The target was a CBS domain-containing protein from Bacillota. Its site comprised the N-terminal segment and a helix near the C-terminus, which together offered aromatic and acidic side chains to a nanobody.

Target sequence: MNISFFLTPKKDVVCGLVTSTMRQIIEKMEYHRYTAIPLLDEEGKYVGTITEGDLLWKLKADNCYDSKKLENISLRDVPRHITNVPVSIEANIEDLILASTTQNFVPVVDDQGIFIGIIKRSDIITYCYQLIEGQGLMGKKTSLRAGA

Starting nanobody: QVQLVESGGGLVQAGGSLRLSCAASGRTSRIKAMGWFRQAQGKEREFVATISLSGDSTYYTNSVKGRFTISRDDATNTVYLQMNSLKPEDTAIYYCAASLFTNLYMLRSPEGAAYWGQGTQVTVSS

Structure prediction before any mutation:
């Protein structure tokens, strides 16, 4: 199975840029209800994950919740605690399954580190569930799905 | 546990319109996307259109963009395919498909479908 099957492409992924401000990212993440998003540099390379926790601890460290001051803080200056480990677009399904055990999404990059998109843990779990059910490994016999 | 029932197929002249319906019944709470595939005689089943059941996202194969519109009725778990400006090349059996994957792009491949309908014939005469 080619992992591109699971890909949510970059154009449909909410990302942060290292040059984005904290205000911009807080508003974007709040609007989309995201707790973590990929962070990209100016060349489009994946550089890490920015989380609500990262933003919260920056606010606490600066003792500042002023919207005007947050417009002057770039994401480049926000310490990050956890970084989701990317896979290559050429990775196999086993690499993807293993990465998804510790990450709610898996960033996908090319051989130059350019961000291509993400793969959601939920879709990997759904795929594994379908494989298990199709092989009868759920401990209860079920009919195969009727096909066309 | 999920049944998909298509309707609305038939014979129509080139330039005409048809509206296909697909009603999902049974244990539908896990379905995340629905869509349409088609299979012309002697060809592989190909993606036509897909719609998210949880958001506003739709995708179309290039040959139908601007002519076909996919839509949904959340209350009845029904999706529709409005087909306008029909061409003889659109002649095929149209299959409804449903996906459990949250990634809408996955239902652009037959492997992304958990459930299939029986199909409805669309024939476009010149």
């Amino acid at each position: 199975m080619n992992i591109s099957f699971f890909l949510t492409p970059k154009k449909d992924v909410v990302c942060g840029l290292v040059t984005s401000t904290m205000r911009q990212i807080i508003e974007k993440m709040e609007y989309h209800r995201y707790t973590a998003i990929p962070l990209l540099d100016e060349e489009g390379k994946y550089v890490g994950t920015i989380t609500e926790g990262d933003l919260l601890w920056k606010l606490k460290a600066d003792n500042c919740y002023d919207s005007k001051k947050l417009e002057n803080i770039s994401l480049r200056d926000v310490p990050r605690h956890i970084t989701n480990v990317p896979v290559s677009i050429e990775a196999n399904i086993e690499d993807l399954i293993l990465a998804s055990t510790t990450q709610n999404f898996v960033p996908v990059v090319d051989d130059q580190g350019i961000f291509i998109g993400i793969i959601k843990r939920s879709d990997i779990i759904t795929y594994c569930y379908q494989l298990i059910e199709g092989q009868g490994l759920m401990g209860k016999k079920t009919s195969l799905r009727a096909g066309a | 546990q999920v049944q998909l029932v298509e309707s609305g197929g038939g014979l129509v002249q080139a330039g005409g319109s048809l509206r296909l319906s697909c009603a999902a019944s049974g244990r539908t709470s896990r379905i995340k996307a629905m869509g349409w595939f088609r299979q012309a005689q002697g060809k592989e089943r190909e993606f036509v259109a897909t719609i998210s059941l949880s958001g506003d996202s739709t995708y179309y194969t290039n040959s139908v963009k601007g002519r076909f519109t996919i839509s949904r009725d959340d209350a009845t778990n029904t999706v529709y395919l409005q087909m306008n400006s029909l061409k003889p090349e659109d002649t095929a059996i149209y299959y409804c498909a449903a996906s459990l994957f949250t990634n809408l792009y996955m239902l652009r491949s037959p492997e992304g479908a958990a459930y299939w309908g029986q199909g409805t014939q669309v024939t476009v005469s010149s």

All structures and outcomes here came from a structure prediction model, not from measurement, and real binding may differ. Residues are numbered sequentially along each chain, without an antibody scheme.

The starting nanobody made most of its contacts through CDR3. Its Phe101 and Thr102 met the target helix around Asp123, while its Asn103, Tyr105 and Met106 engaged the target stretch from Phe5 to Asp12.

The first variant combined L104M and E111R in CDR3, and predicted affinity increased. Binder Glu111 had rested against target Phe5, whereas the arginine lay against target Met1. Position 104 made no consistent contact either way, and binder Arg30 left target Tyr129, so the contacts offered no clear reason for the gain. Both substitutions were carried forward.

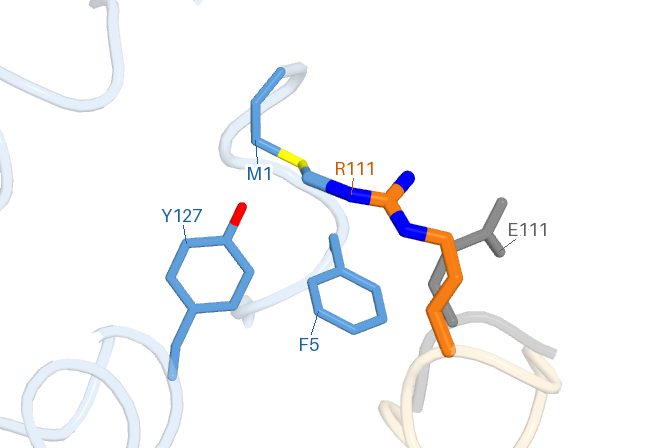
E111R beside target Met1, Phe5 and Tyr127, with the old side chain gray, the new one orange and target residues blue. In every panel, a dashed line is a polar contact in that particular model; the text follows the consensus of the predictions, so the two can differ.

With F101L and G112A, computed binding went down relative to the best design so far. The leucine kept the phenylalanine's contacts with target Thr126, Tyr127 and Gln130 but lost Asp123, while the alanine engaged target Phe5 and Gln130. The nanobody shifted, and its Thr102 and Asn103 lost their backbone hydrogen bonds to Asp123, which may have outweighed the new contacts.

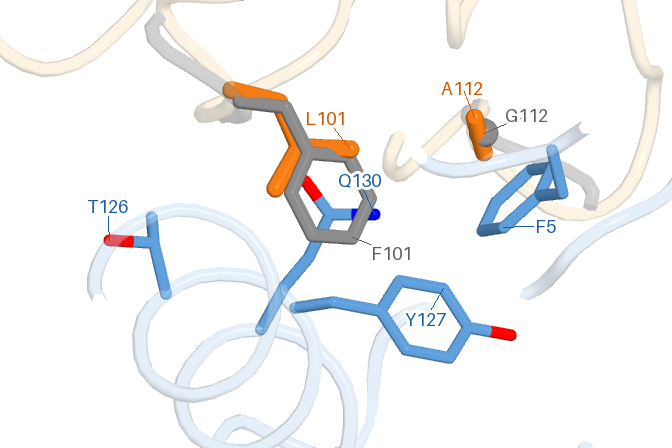
F101L and G112A near target Phe5, Thr126, Tyr127 and Gln130, with the old binder laid onto the new pose.

D56G in CDR2 and L100K in CDR3 left predicted affinity about the same and were not kept. Position 56 had no steady partner. Leu100 had only grazed target Thr126, and the lysine did little more, also brushing target Glu133.

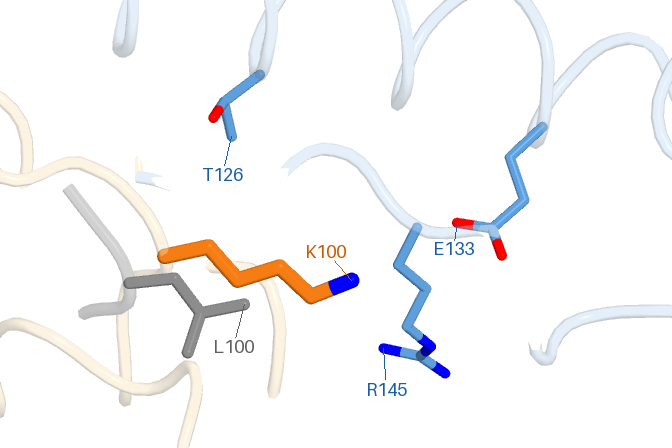
L100K with target Thr126, Glu133 and Arg145.

Pairing K32N in CDR1 with the reversion R111E made little difference to computed binding. Position 32 formed no lasting contact, and the restored glutamate returned from target Met1 to Phe5. Binder Arg111 was retained, although this result suggested that it was not essential to the earlier gain.

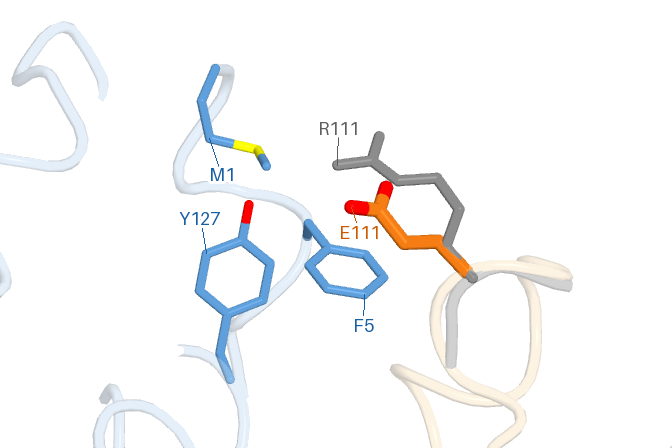
R111E with target Met1, Phe5 and Tyr127.

M106G with A114P was predicted to destabilize the complex severely. Binder Met106 had nestled against target Phe5, Phe6 and Asp123, while binder Ala114 only skirted target Gln130. The variant could not be placed reliably. Glycine would remove the methionine's hydrophobic packing and proline might distort CDR3, but their effects could not be separated.

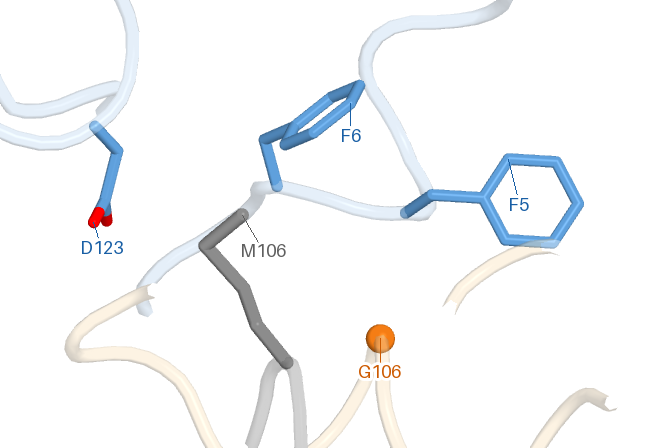
M106G with target Phe5, Phe6 and Asp123.

The variant carrying T102R and Y105F ranked far lower, again without a trustworthy binding orientation. Binder Thr102 had hydrogen-bonded to target Asp123, and binder Tyr105 had lain against target Pro9 while bonding to Lys11 and Asp12. Arginine may have been too bulky despite its complementary charge, and phenylalanine lacked the hydroxyl for polar contacts.

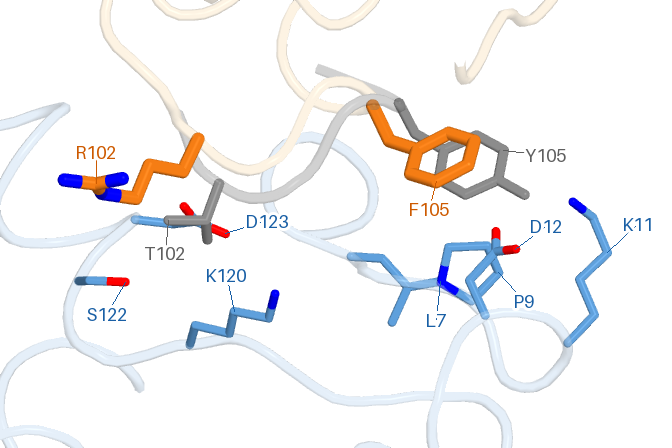
T102R and Y105F with target Pro9, Lys11, Asp12, Ser122 and Asp123.

L100N and T102P together were expected to hurt. The asparagine gained a hydrogen bond to target Gln130, but proline, having neither a hydroxyl nor a backbone NH, gave up the threonine's bonds to target Asp123. Neighboring binder residues Phe101 and Asn103 also lost some packing, suggesting that the loop fitted less closely.

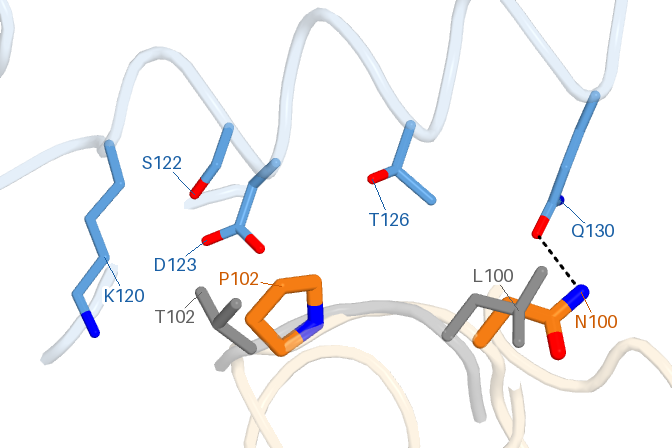
L100N and T102P with target Ser122, Asp123, Thr126 and Gln130.

After T102G and M106K, predicted affinity decreased sharply. The glycine lost the threonine's hold on target Asp123. The lysine formed a salt bridge there and still engaged target Phe5, but lost the methionine's contact with Phe6. In the shifted pose, binder Asn103 no longer bonded to target Phe6, Leu7 or Thr8, and the new charge pair apparently could not compensate.

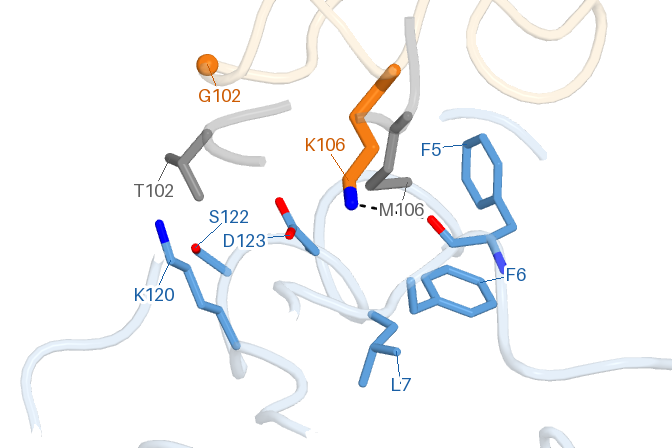
T102G and M106K with target Phe5, Phe6, Leu7 and Asp123.

F101H plus R111F sent computed binding far down. The histidine kept most of the old ring's partners but lost target Gln130, and the new phenylalanine met target Phe5 instead of Met1. The nanobody moved, breaking the hydrogen bonds from its Thr102 and Asn103 to target Asp123. A more polar ring may have suited the helix face poorly, although either substitution could have caused the movement.

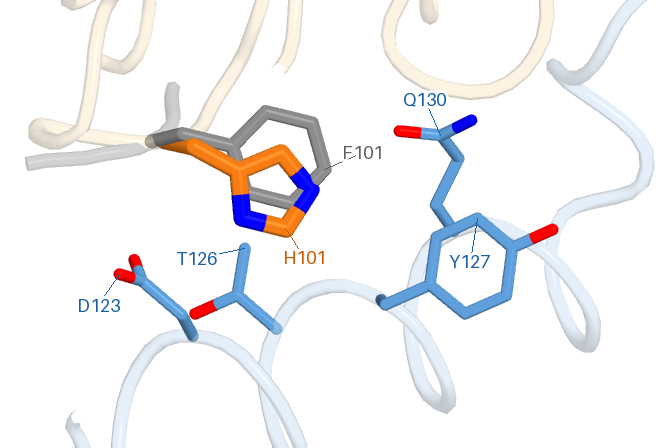
F101H with target Asp123, Thr126, Tyr127 and Gln130.

A variant with N103T and Y105F ranked about level with the best design so far and was not adopted. In an altered pose, the threonine kept hydrogen bonds to target Leu7 and Asp123 but lost those to Phe6 and Thr8. The phenylalanine traded the tyrosine's polar contacts for packing against target Phe5 and Leu7, while staying on Pro9. The hydroxyl was thus dispensable here, which cast more suspicion on T102R in the earlier pairing.

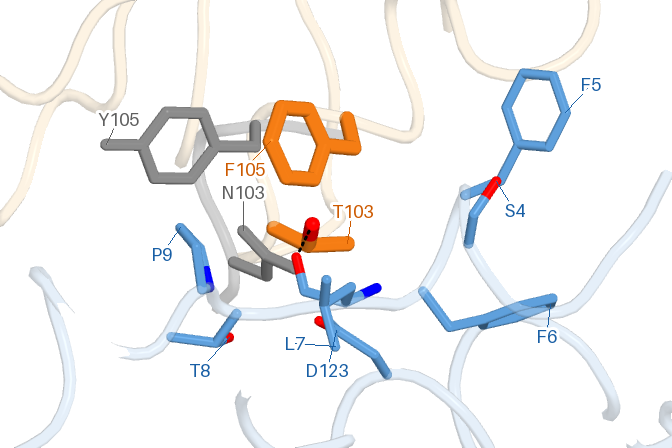
N103T and Y105F with target Phe5, Phe6, Leu7, Thr8, Pro9 and Asp123.

Combining F101H with Y105R was predicted to destabilize the complex greatly. No dependable arrangement emerged, so new contacts could not be read. Arginine removed the ring that had covered target Pro9 and may have brought positive charge too near target Lys11. Histidine at binder position 101 had now accompanied two large losses, though never alone.

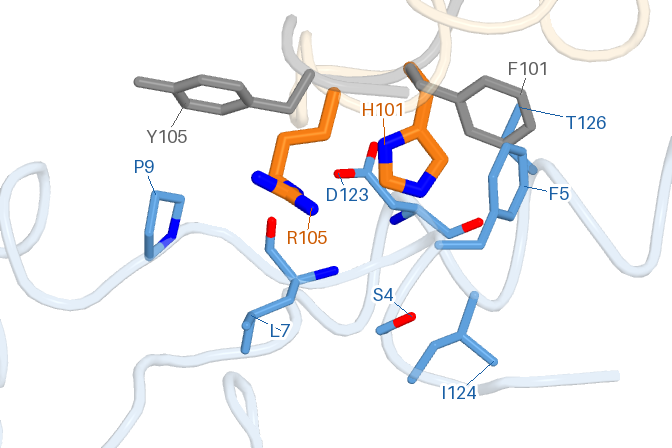
F101H and Y105R near target Phe5, Pro9, Asp123 and Thr126, with the variant laid onto the earlier design's pose.

With N103D and M104F, predicted affinity decreased. Binder Asn103 had linked the target's Phe6 to Thr8 stretch with Asp123, but the aspartate held no steady contact, and position 104 still had none. The pose shifted, and binder Thr102 also released Asp123. A negative charge was plausibly unwelcome near backbone carbonyls and another carboxylate.

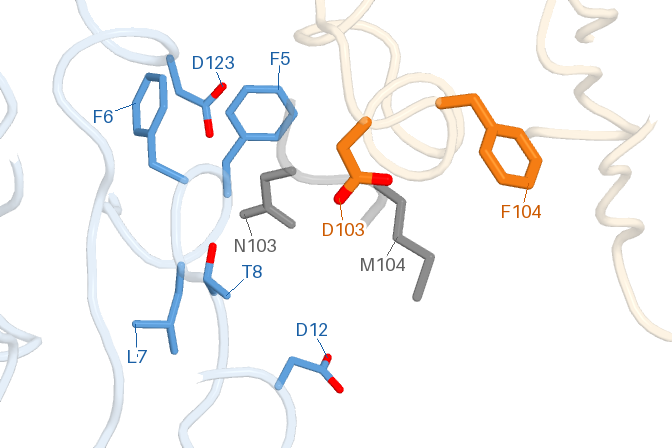
N103D and M104F with target Phe6, Leu7, Thr8 and Asp123.

L100K was then tried with F101V, and computed binding went up. The lysine now formed a salt bridge with target Glu133 and a backbone hydrogen bond to Gln130, a contact that position 101 gave up. The valine still covered target Asp123, Thr126 and Tyr127. Binder Thr102 lost its bonds to Asp123, but the binder's Asn103 side chain gained one, and its Arg30 bonded to target Tyr129. Since L100K had shown no benefit beside Phe101, the smaller valine may have let the lysine reach its partner. Both substitutions were carried forward.

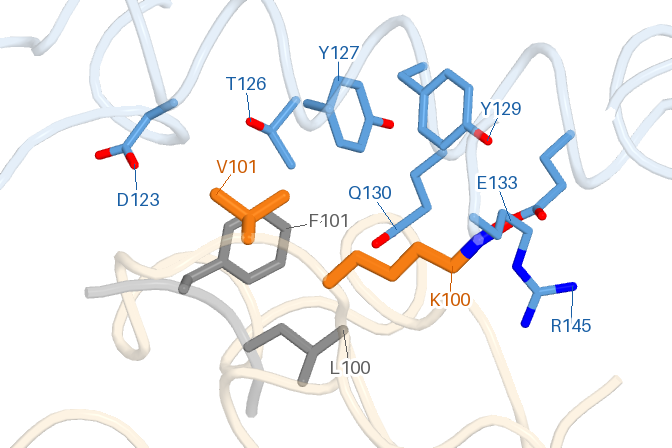
L100K and F101V with target Asp123, Thr126, Tyr127, Gln130 and Glu133.

On this new background, D56G and S109Y were expected neither to help nor to hurt, and were dropped. Position 56 again lacked a partner, and the tyrosine in CDR3 leaned on target Phe5 as the serine had.

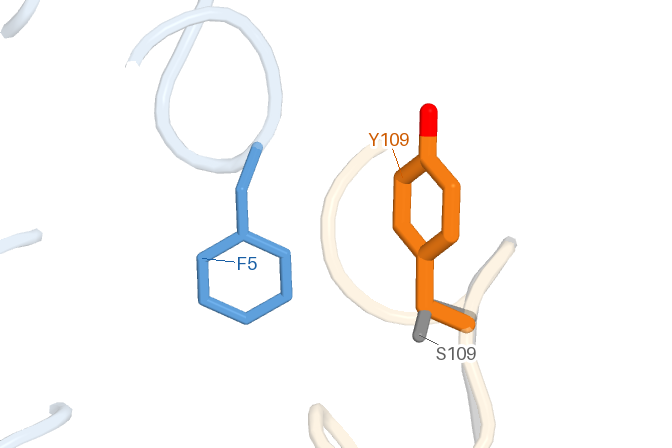
S109Y with target Phe5.

K32N with S109Y also ranked about the same and was set aside. Position 32 remained unengaged, the tyrosine again met target Phe5, and binder Val101 lost its contact with target Asp123. A larger side chain at 109 seemed to add little.

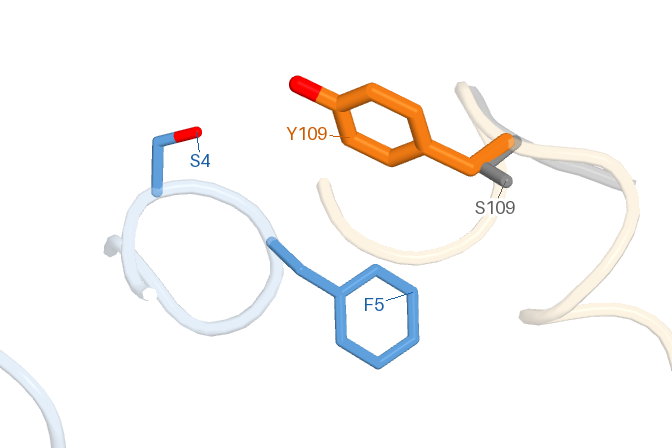
S109Y with target Ser4 and Phe5.

The best design overall carried L100K, F101V, L104M and E111R. It ranked far higher than the starting nanobody, and its interface was predicted with moderate confidence.

Final nanobody: QVQLVESGGGLVQAGGSLRLSCAASGRTSRIKAMGWFRQAQGKEREFVATISLSGDSTYYTNSVKGRFTISRDDATNTVYLQMNSLKPEDTAIYYCAASKVTNMYMLRSPRGAAYWGQGTQVTVSS

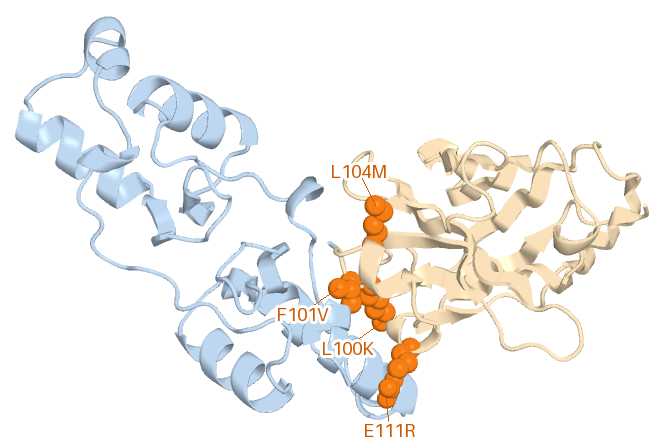
The final complex, with the target pale blue, the binder pale orange and side chains that differ from the start as orange spheres.

The predictions favored a CDR3 that bridged the target's N-terminal segment and its helix. Along the helix, they preferred lysine at binder position 100, reaching target Glu133, paired with a compact, hydrophobic valine at 101. At binder position 103 they favored a neutral hydrogen-bonding side chain facing the backbone around target Leu7, at 105 an aromatic ring over target Pro9, and at 106 a hydrophobic methionine against target Phe5 and Phe6. Threonine appeared safest at binder position 102, since every replacement accompanied a loss, even though its hydrogen bonds were absent from the final design. The substitutions tried at binder positions 32, 56 and 109 mattered little.

The predictions disfavored variants with histidine or leucine at 101, aspartate at 103, arginine at 105, or glycine or lysine at 106, although each came with a second substitution that could share the blame. New contacts generally did not raise predicted affinity when the loop lost its hydrogen bonds through Asn103.